Scientist: The target is a bAvd-like domain-containing protein from Desulfobacterales, possibly a single domain of it: MTLQTGDIHALTRVYDLLLWIIPVLEKYPKTQKFLLADRIETGLLDIQDLLLQAVYTKQKLQALHQSNMRLEQIRFLIRLSKDLRFLGLKQYEHASGRVDEIGREIGGWIRHCRGRETQ

The starting binder is this nanobody: DVQLVESGGGLVQPGGSLRLSCAASGRTRSNDPTGWFRQAPGKEREFVVAILRRGVTFDAVSLEGRFTISRDNAKNTVYLQINSLRPEDTAVYYCASARIIPVDLILTPGGFDYWGQGTLVTVSS

Backbone model:
């Protein structure tokens, strides 16, 4: 089984963000670990699942669009984390930048799939 | 600390069926990605089938759809249904799970963090 270059980029970006953000989320206030932090972590894990589904199944566009929707929810929650001061400015800028990169990779993947058109 | 325990292995005749169970305990999310691998004597551990967090399944194409995975989140248990058993299916079957899956390791043993001890399936000739 061979991953395409675009597939690898999006999956790599999500994996790297998970590695970086999980320890950061562990430092949220105890009450927020089960609310805000858990939603961010679970959302990113769901995106990983959806991107893996897009690699291994023929119904790629549905999974990719769902990934985009989840990513926008994650973007909002990361901003909320900064506004609540659970993230410092540099942490927020880093996380936001990685979310932007993931969004660009998913968007490119969607355009590629539309170029092939639904069969 | 996550613990996975397989059960249900045994001796079966060719053409028969068998259902394996993988019970998870400890600090797991009930819907973590879970896969089944097998290792025949003298061979490397190979991918059989997996179920993703969202319930999508995929299997090794070489197994011709004879292996089906399912999950009972309430019991924190994953099942492997093996149908139309053949002598070449004789192997130790392992369940494995991961919270995060590395990009290049999804169909390999190295992509999974937690492993059961294995259960032996023997298909008699």
């Amino acid at each position: 089984m061979t991953l395409q270059t675009g597939d690898i980029h999006a999956l790599t970006r999500v994996y790297d963000l998970l590695l970086w953000i999980i320890p950061v989320l562990e430092k949220y206030p105890k009450t927020q670990k089960f609310l805000l932090a858990d939603r961010i972590e679970t959302g990113l894990l769901d995106i990983q699942d959806l991107l893996l589904q897009a690699v291994y199944t023929k119904q790629k566009l549905q999974a990719l669009h769902q990934s985009n929707m989840r990513l926008e929810q994650i973007r909002f929650l990361i901003r909320l984390s900064k506004d609540l001061r659970f993230l410092g400015l540099k942490q927020y800028e880093h996380a936001s930048g990685r979310v932007d990169e993931i969004g660009r990779e998913i968007g490119g993947w969607i355009r590629h799939c539309r170029g092939r058109e639904t069969q | 600390d996550v613990q996975l325990v397989e059960s249900g292995g045994g001796l079966v005749q060719p053409g028969g069926s068998l259902r394996l169970s993988c019970a998870a305990s400890g600090r797991t999310r009930s819907n973590d990605p879970t896969g089944w691998f097998r290792q025949a004597p003298g061979k490397e551990r190979e991918f059989v089938v997996a179920i993703l967090r969202r319930g999508v399944t995929f299997d090794a194409v070489s197994l011709e759809g004879r292996f089906t995975i399912s999950r009972d989140n309430a019991k924190n248990t994953v099942y492997l249904q093996i149908n139309s058993l053949r002598p070449e299916d004789t192997a130790v079957y392992y369940c494995a799970s991961a919270r995060i899956i590395p990009v290049d390791l999804i169909l390999t043993p190295g992509g999974f963090d937690y492993w059961g001890q294995g259960t032996l399936v023997t298909v008699s000739s």

Where does it sit?

Colleague: On a mostly helical face of the target, which includes hydrophobic Tyr15, Leu18, Leu45, Leu52 and Tyr56 and acidic Asp38, Glu41 and Asp49. Numbering is sequential along each chain, with no antibody scheme. All structures and binding effects here are computed, not measured.

Scientist: Call the best design so far the template, and compare each step with it. What does tyrosine in place of Ile100 in CDR3 do?

Colleague: It is computed to be unfavorable. Isoleucine rests against the target's Tyr15, Leu18 and Ile22, whereas tyrosine leaves the nanobody without a reliable placement. The larger, polar-tipped ring may not fit this hydrophobic patch.

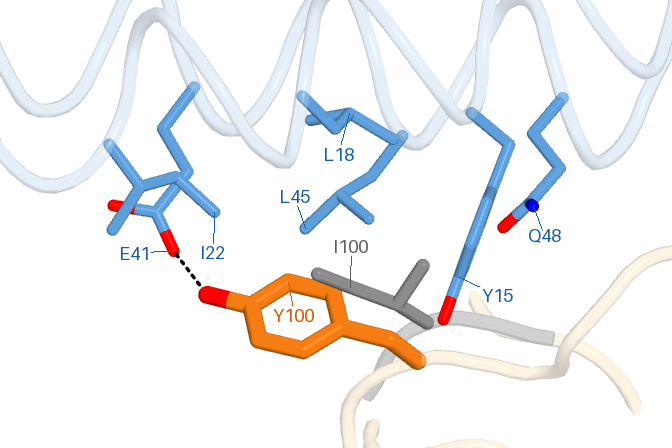
Tyrosine (orange) in place of Ile100 (gray), with target residues in blue, including Tyr15, Leu18 and Ile22. Throughout, dashed lines are the polar contacts of just the one model drawn; the text counts only contacts that most of the models share.

Scientist: And tyrosine in place of neighboring Ile101?

Colleague: That gives a poorer predicted binder. Ile101 makes a backbone hydrogen bond with the target's Gln48, and with tyrosine the complex becomes uncertain. The ring could disturb how the loop sits.

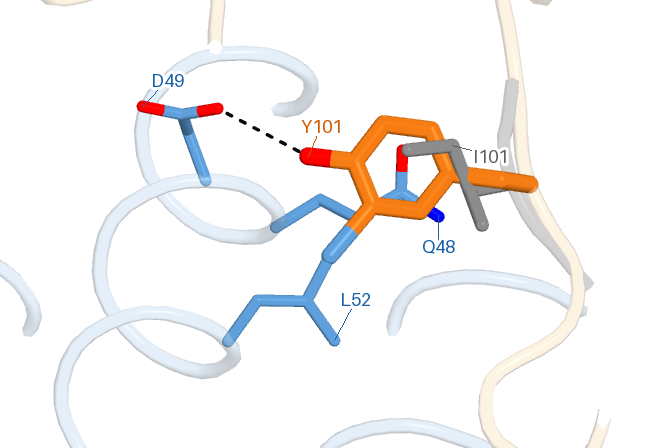
Tyrosine in place of Ile101, with target Gln48, Asp49 and Leu52.

Scientist: In CDR2, what about glycine in place of the binder's Leu52?

Colleague: The mutation is computed to be unfavorable. Leucine only grazes the target's Asp49, Leu52 and Gln53, yet glycine yields no dependable arrangement. Perhaps the side chain helps hold CDR2 in shape.

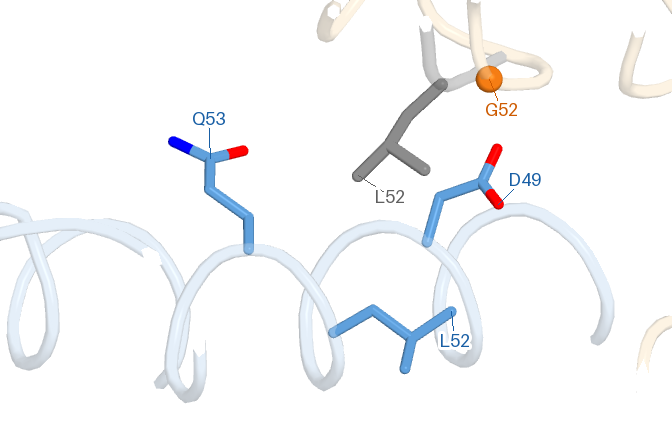
Glycine in place of binder Leu52, with target Asp49, Leu52 and Gln53.

Scientist: Serine in place of Arg53, in the same loop?

Colleague: A poorer predicted binder results. Arginine lies against the target's Leu45 and Asp49, with a backbone hydrogen bond to the latter. With serine the placement is uncertain, plausibly because it lacks both the reach and the positive charge.

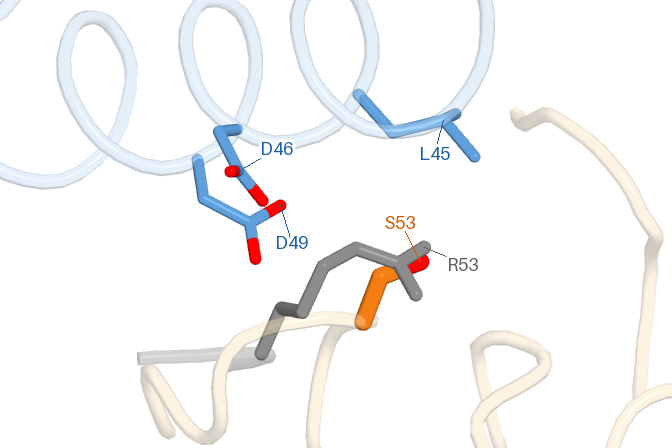
Serine in place of Arg53, with target Leu45, Asp46 and Asp49.

Scientist: How does leucine in place of Pro102 in CDR3 fare?

Colleague: It is computed to be unfavorable. Proline touches the target's Tyr15, while the leucine variant has no trustworthy position, so the contacts offer no reason. The starting design remains the template.

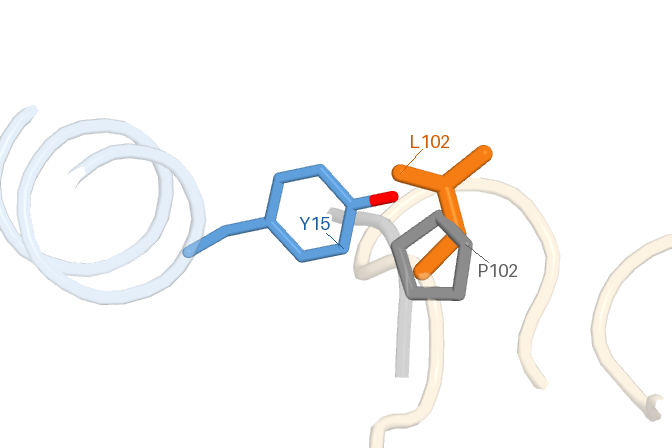
Leucine in place of Pro102, with target Tyr15.

Scientist: Suppose we combine isoleucine in place of Phe58 in CDR2 with arginine in place of Pro102?

Colleague: The pair makes a better predicted binder and becomes the template. Phe58 has no stable contact, but isoleucine meets the target's Tyr56. Arg102 keeps proline's contact with Tyr15, and the binder's Leu52 settles against the target's Leu52. The added hydrophobic packing may help, though neither mutation can be credited alone.

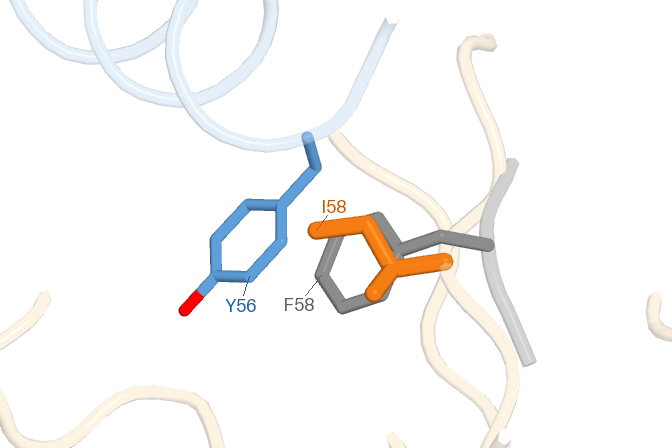
Isoleucine in place of Phe58, with target Tyr56.

Scientist: What about arginine in place of the binder's Leu52, together with phenylalanine in place of Arg102?

Colleague: That is computed to be strongly unfavorable. In the template, these positions contact the target's Asp49 and Leu52, and its Tyr15, respectively. The variant has no credible placement, and this step cannot divide the blame.

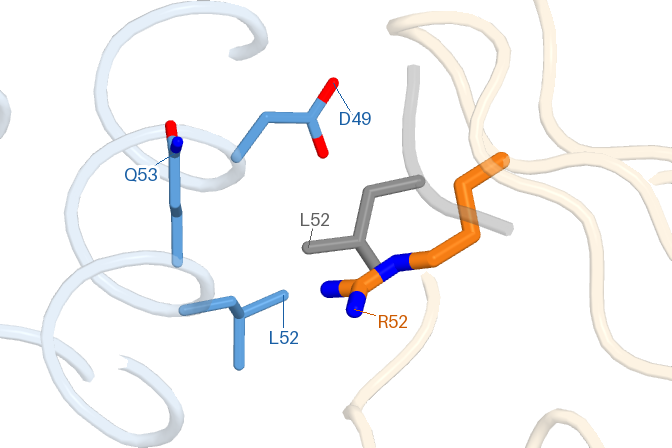
Arginine in place of binder Leu52, with target Asp49, Leu52 and Gln53.

Scientist: And leucine in place of Ile100?

Colleague: It is a poorer predicted binder. Isoleucine now touches the target's Tyr15 and Leu18, and leucine adds Leu19 and Ile22, so lost contacts are not the explanation. Since tyrosine also falls short, isoleucine's branching near the backbone may suit this spot.

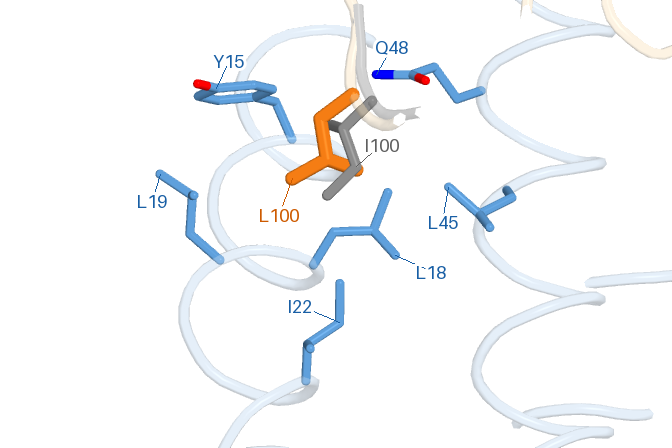
Leucine in place of Ile100, with target Tyr15, Leu18, Leu19 and Ile22.

Scientist: Further along CDR3, what of tyrosine in place of Asp104 plus arginine in place of Ile106?

Colleague: Together they are computed to be about neutral, so the template stays. Position 104 trades the target's Leu3 for Tyr15, position 106 keeps Tyr56 and adds Met1, and the binder's Leu107 gains a backbone hydrogen bond with Tyr56. These gains may be small or offset by costs.

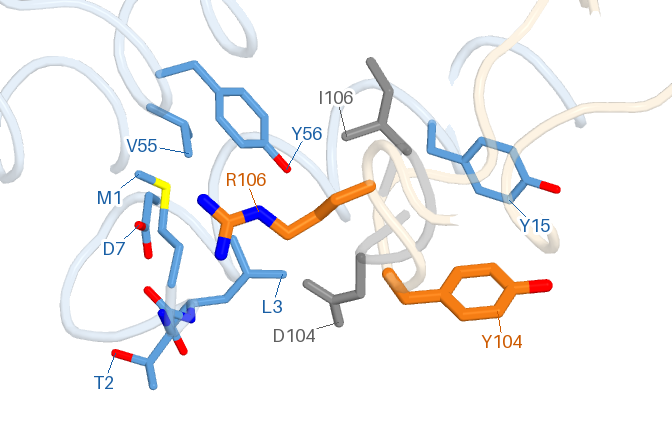
Tyrosine in place of Asp104 and arginine in place of Ile106, with target residues including Met1, Leu3, Tyr15 and Tyr56.

Scientist: Proline in place of Ile106?

Colleague: This mutation is computed to be favorable and joins the template. Both residues lie against the target's Tyr56, so the contacts don't explain the gain. Proline restricts the backbone and might hold the loop in a suitable shape.

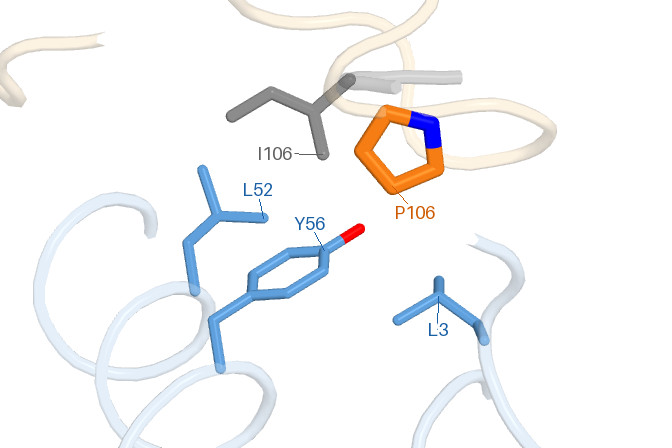
Proline in place of Ile106, with target Leu3, Leu52 and Tyr56.

Scientist: Next door, lysine in place of Leu107?

Colleague: Lysine gives a poorer predicted binder. Like leucine it touches the target's Tyr56, but the binder's Val103 loses contact with the target's Leu11. The charged, flexible side chain may unsettle the loop's hydrophobic packing.

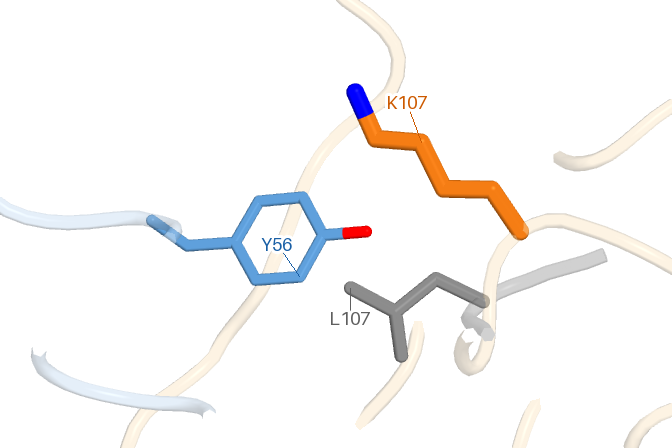
Lysine in place of Leu107, with target Tyr56.

Scientist: What happens with phenylalanine in place of the binder's Leu52?

Colleague: It is computed to be unfavorable. The ring keeps leucine's contacts with the target's Asp49 and Leu52, and the binder's Arg53 gains a salt bridge to Asp49 and a hydrogen bond to Leu45's backbone. However, the binder's Arg54 loses its packing and backbone hydrogen bond with Asp49, and its Arg29 loses a salt bridge to the target's Glu41. The extra bulk seems to shift the interface.

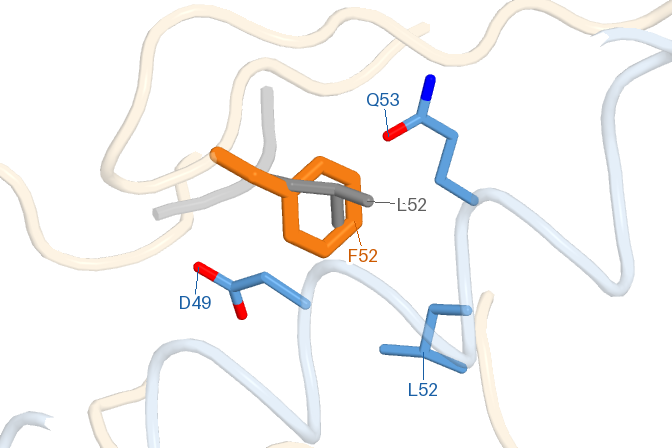
Phenylalanine in place of binder Leu52, with target Asp49, Leu52 and Gln53.

Scientist: In CDR1, serine in place of Arg29?

Colleague: The computed effect is roughly neutral, and the template keeps arginine. Arg29 forms salt bridges with the target's Asp38 and Glu41 and a hydrogen bond with Thr42, while serine holds no lasting contact. Such charge pairs may add little because water competes for them.

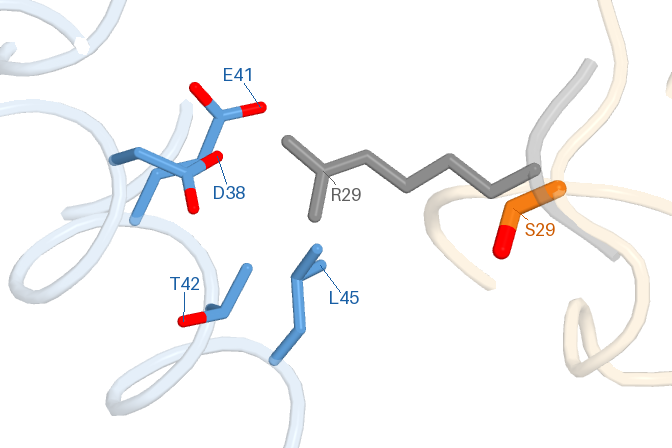
Serine in place of Arg29, with target Asp38, Glu41 and Thr42.

Scientist: And arginine in place of the binder's Leu52, on its own?

Colleague: That is a much poorer predicted binder. Leucine's packing against the target's Asp49 and Leu52 gives way to an uncertain complex, so arginine could account for the earlier pair's loss by itself. Taken with glycine and phenylalanine, this suggests a need for a medium-sized hydrophobic residue, despite the nearby acid.

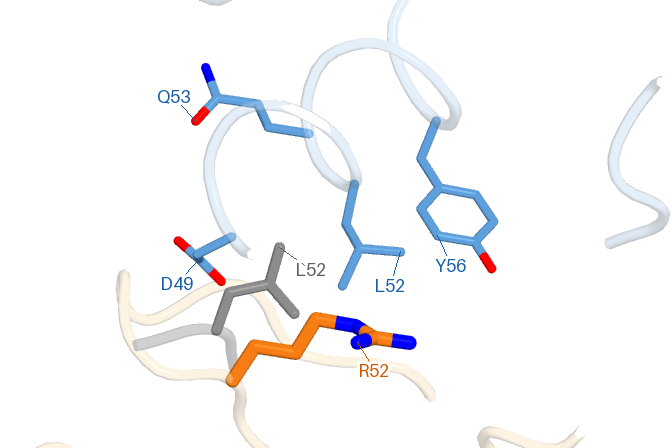
Arginine in place of binder Leu52, with target Asp49, Leu52, Gln53 and Tyr56.

Scientist: How about valine in place of Ile101?

Colleague: Valine is computed to be unfavorable. Both residues make the backbone hydrogen bond with the target's Gln48 and touch its Leu52, so the contacts don't separate them. Valine may underfill a space that tyrosine overfills.

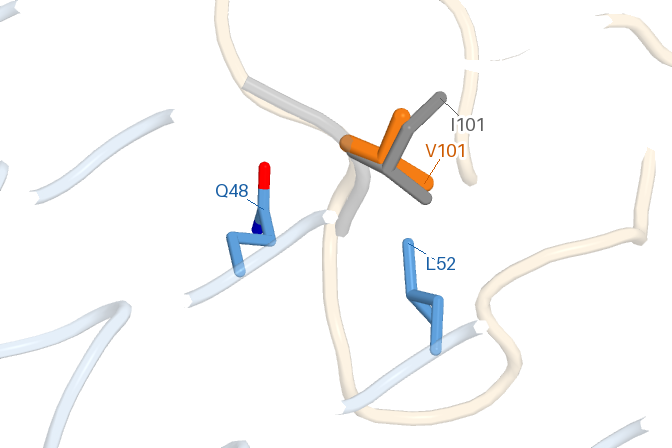
Valine in place of Ile101, with target Gln48 and Leu52.

Scientist: What does glycine in place of Leu105 in CDR3 do?

Colleague: It makes a better predicted binder and is carried forward. Neither residue has a persistent target contact, so any benefit is probably indirect. Glycine might ease a turn before Pro106.

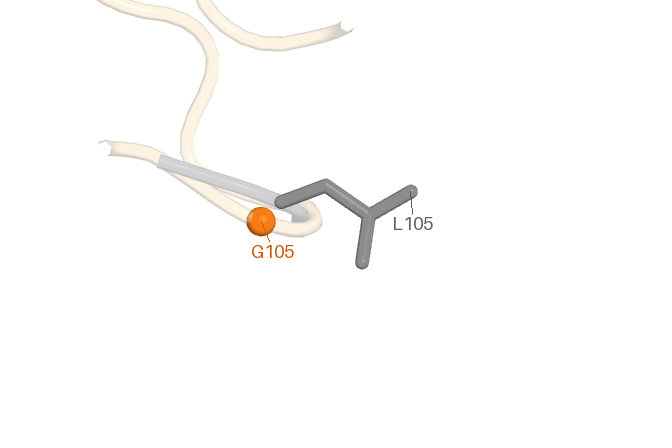
Glycine in place of Leu105, with no target residue close enough to draw.

Scientist: Which design comes out best overall?

Colleague: The one with Ile58, Arg102, Gly105 and Pro106. It is a far better predicted binder than the start, with a confidently modelled interface: DVQLVESGGGLVQPGGSLRLSCAASGRTRSNDPTGWFRQAPGKEREFVVAILRRGVTIDAVSLEGRFTISRDNAKNTVYLQINSLRPEDTAVYYCASARIIRVDGPLTPGGFDYWGQGTLVTVSS

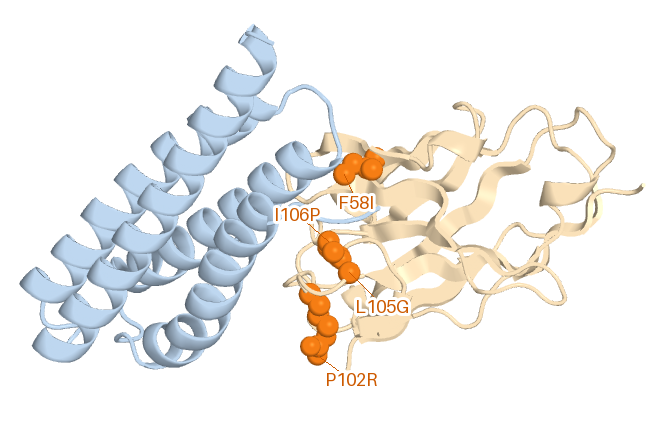
The final complex, with the target pale blue, the binder pale orange and side chains that differ from the start as orange spheres.

Scientist: So what does this target want from a binder?

Colleague: The predictions favor closely fitted hydrophobic side chains: isoleucine at 100 against the target's Tyr15 and Leu18, isoleucine at 101 by its Gln48 and Leu52, and leucine at 52 against its Asp49, Leu52 and Gln53. The binder's Ile58, Pro106 and Leu107 gather around the target's Tyr56, with glycine preferred at 105. Ile58 and Arg102 are supported only as a pair.

Along the target's acidic stretch, the predictions favor keeping the binder's Arg53 by Asp49, while its Arg29 appears dispensable. The binder's Arg54 by Asp49, Arg99 by Glu41, Val56 by Gln53 and Val103 by Leu11 and Tyr15 also contribute contacts, but are untested.

The changes to avoid, on these predictions, are glycine, phenylalanine and especially arginine at binder position 52, serine at 53, tyrosine at 100 or 101, leucine at 102 and lysine at 107. Even leucine at 100 or valine at 101 carries a computed cost.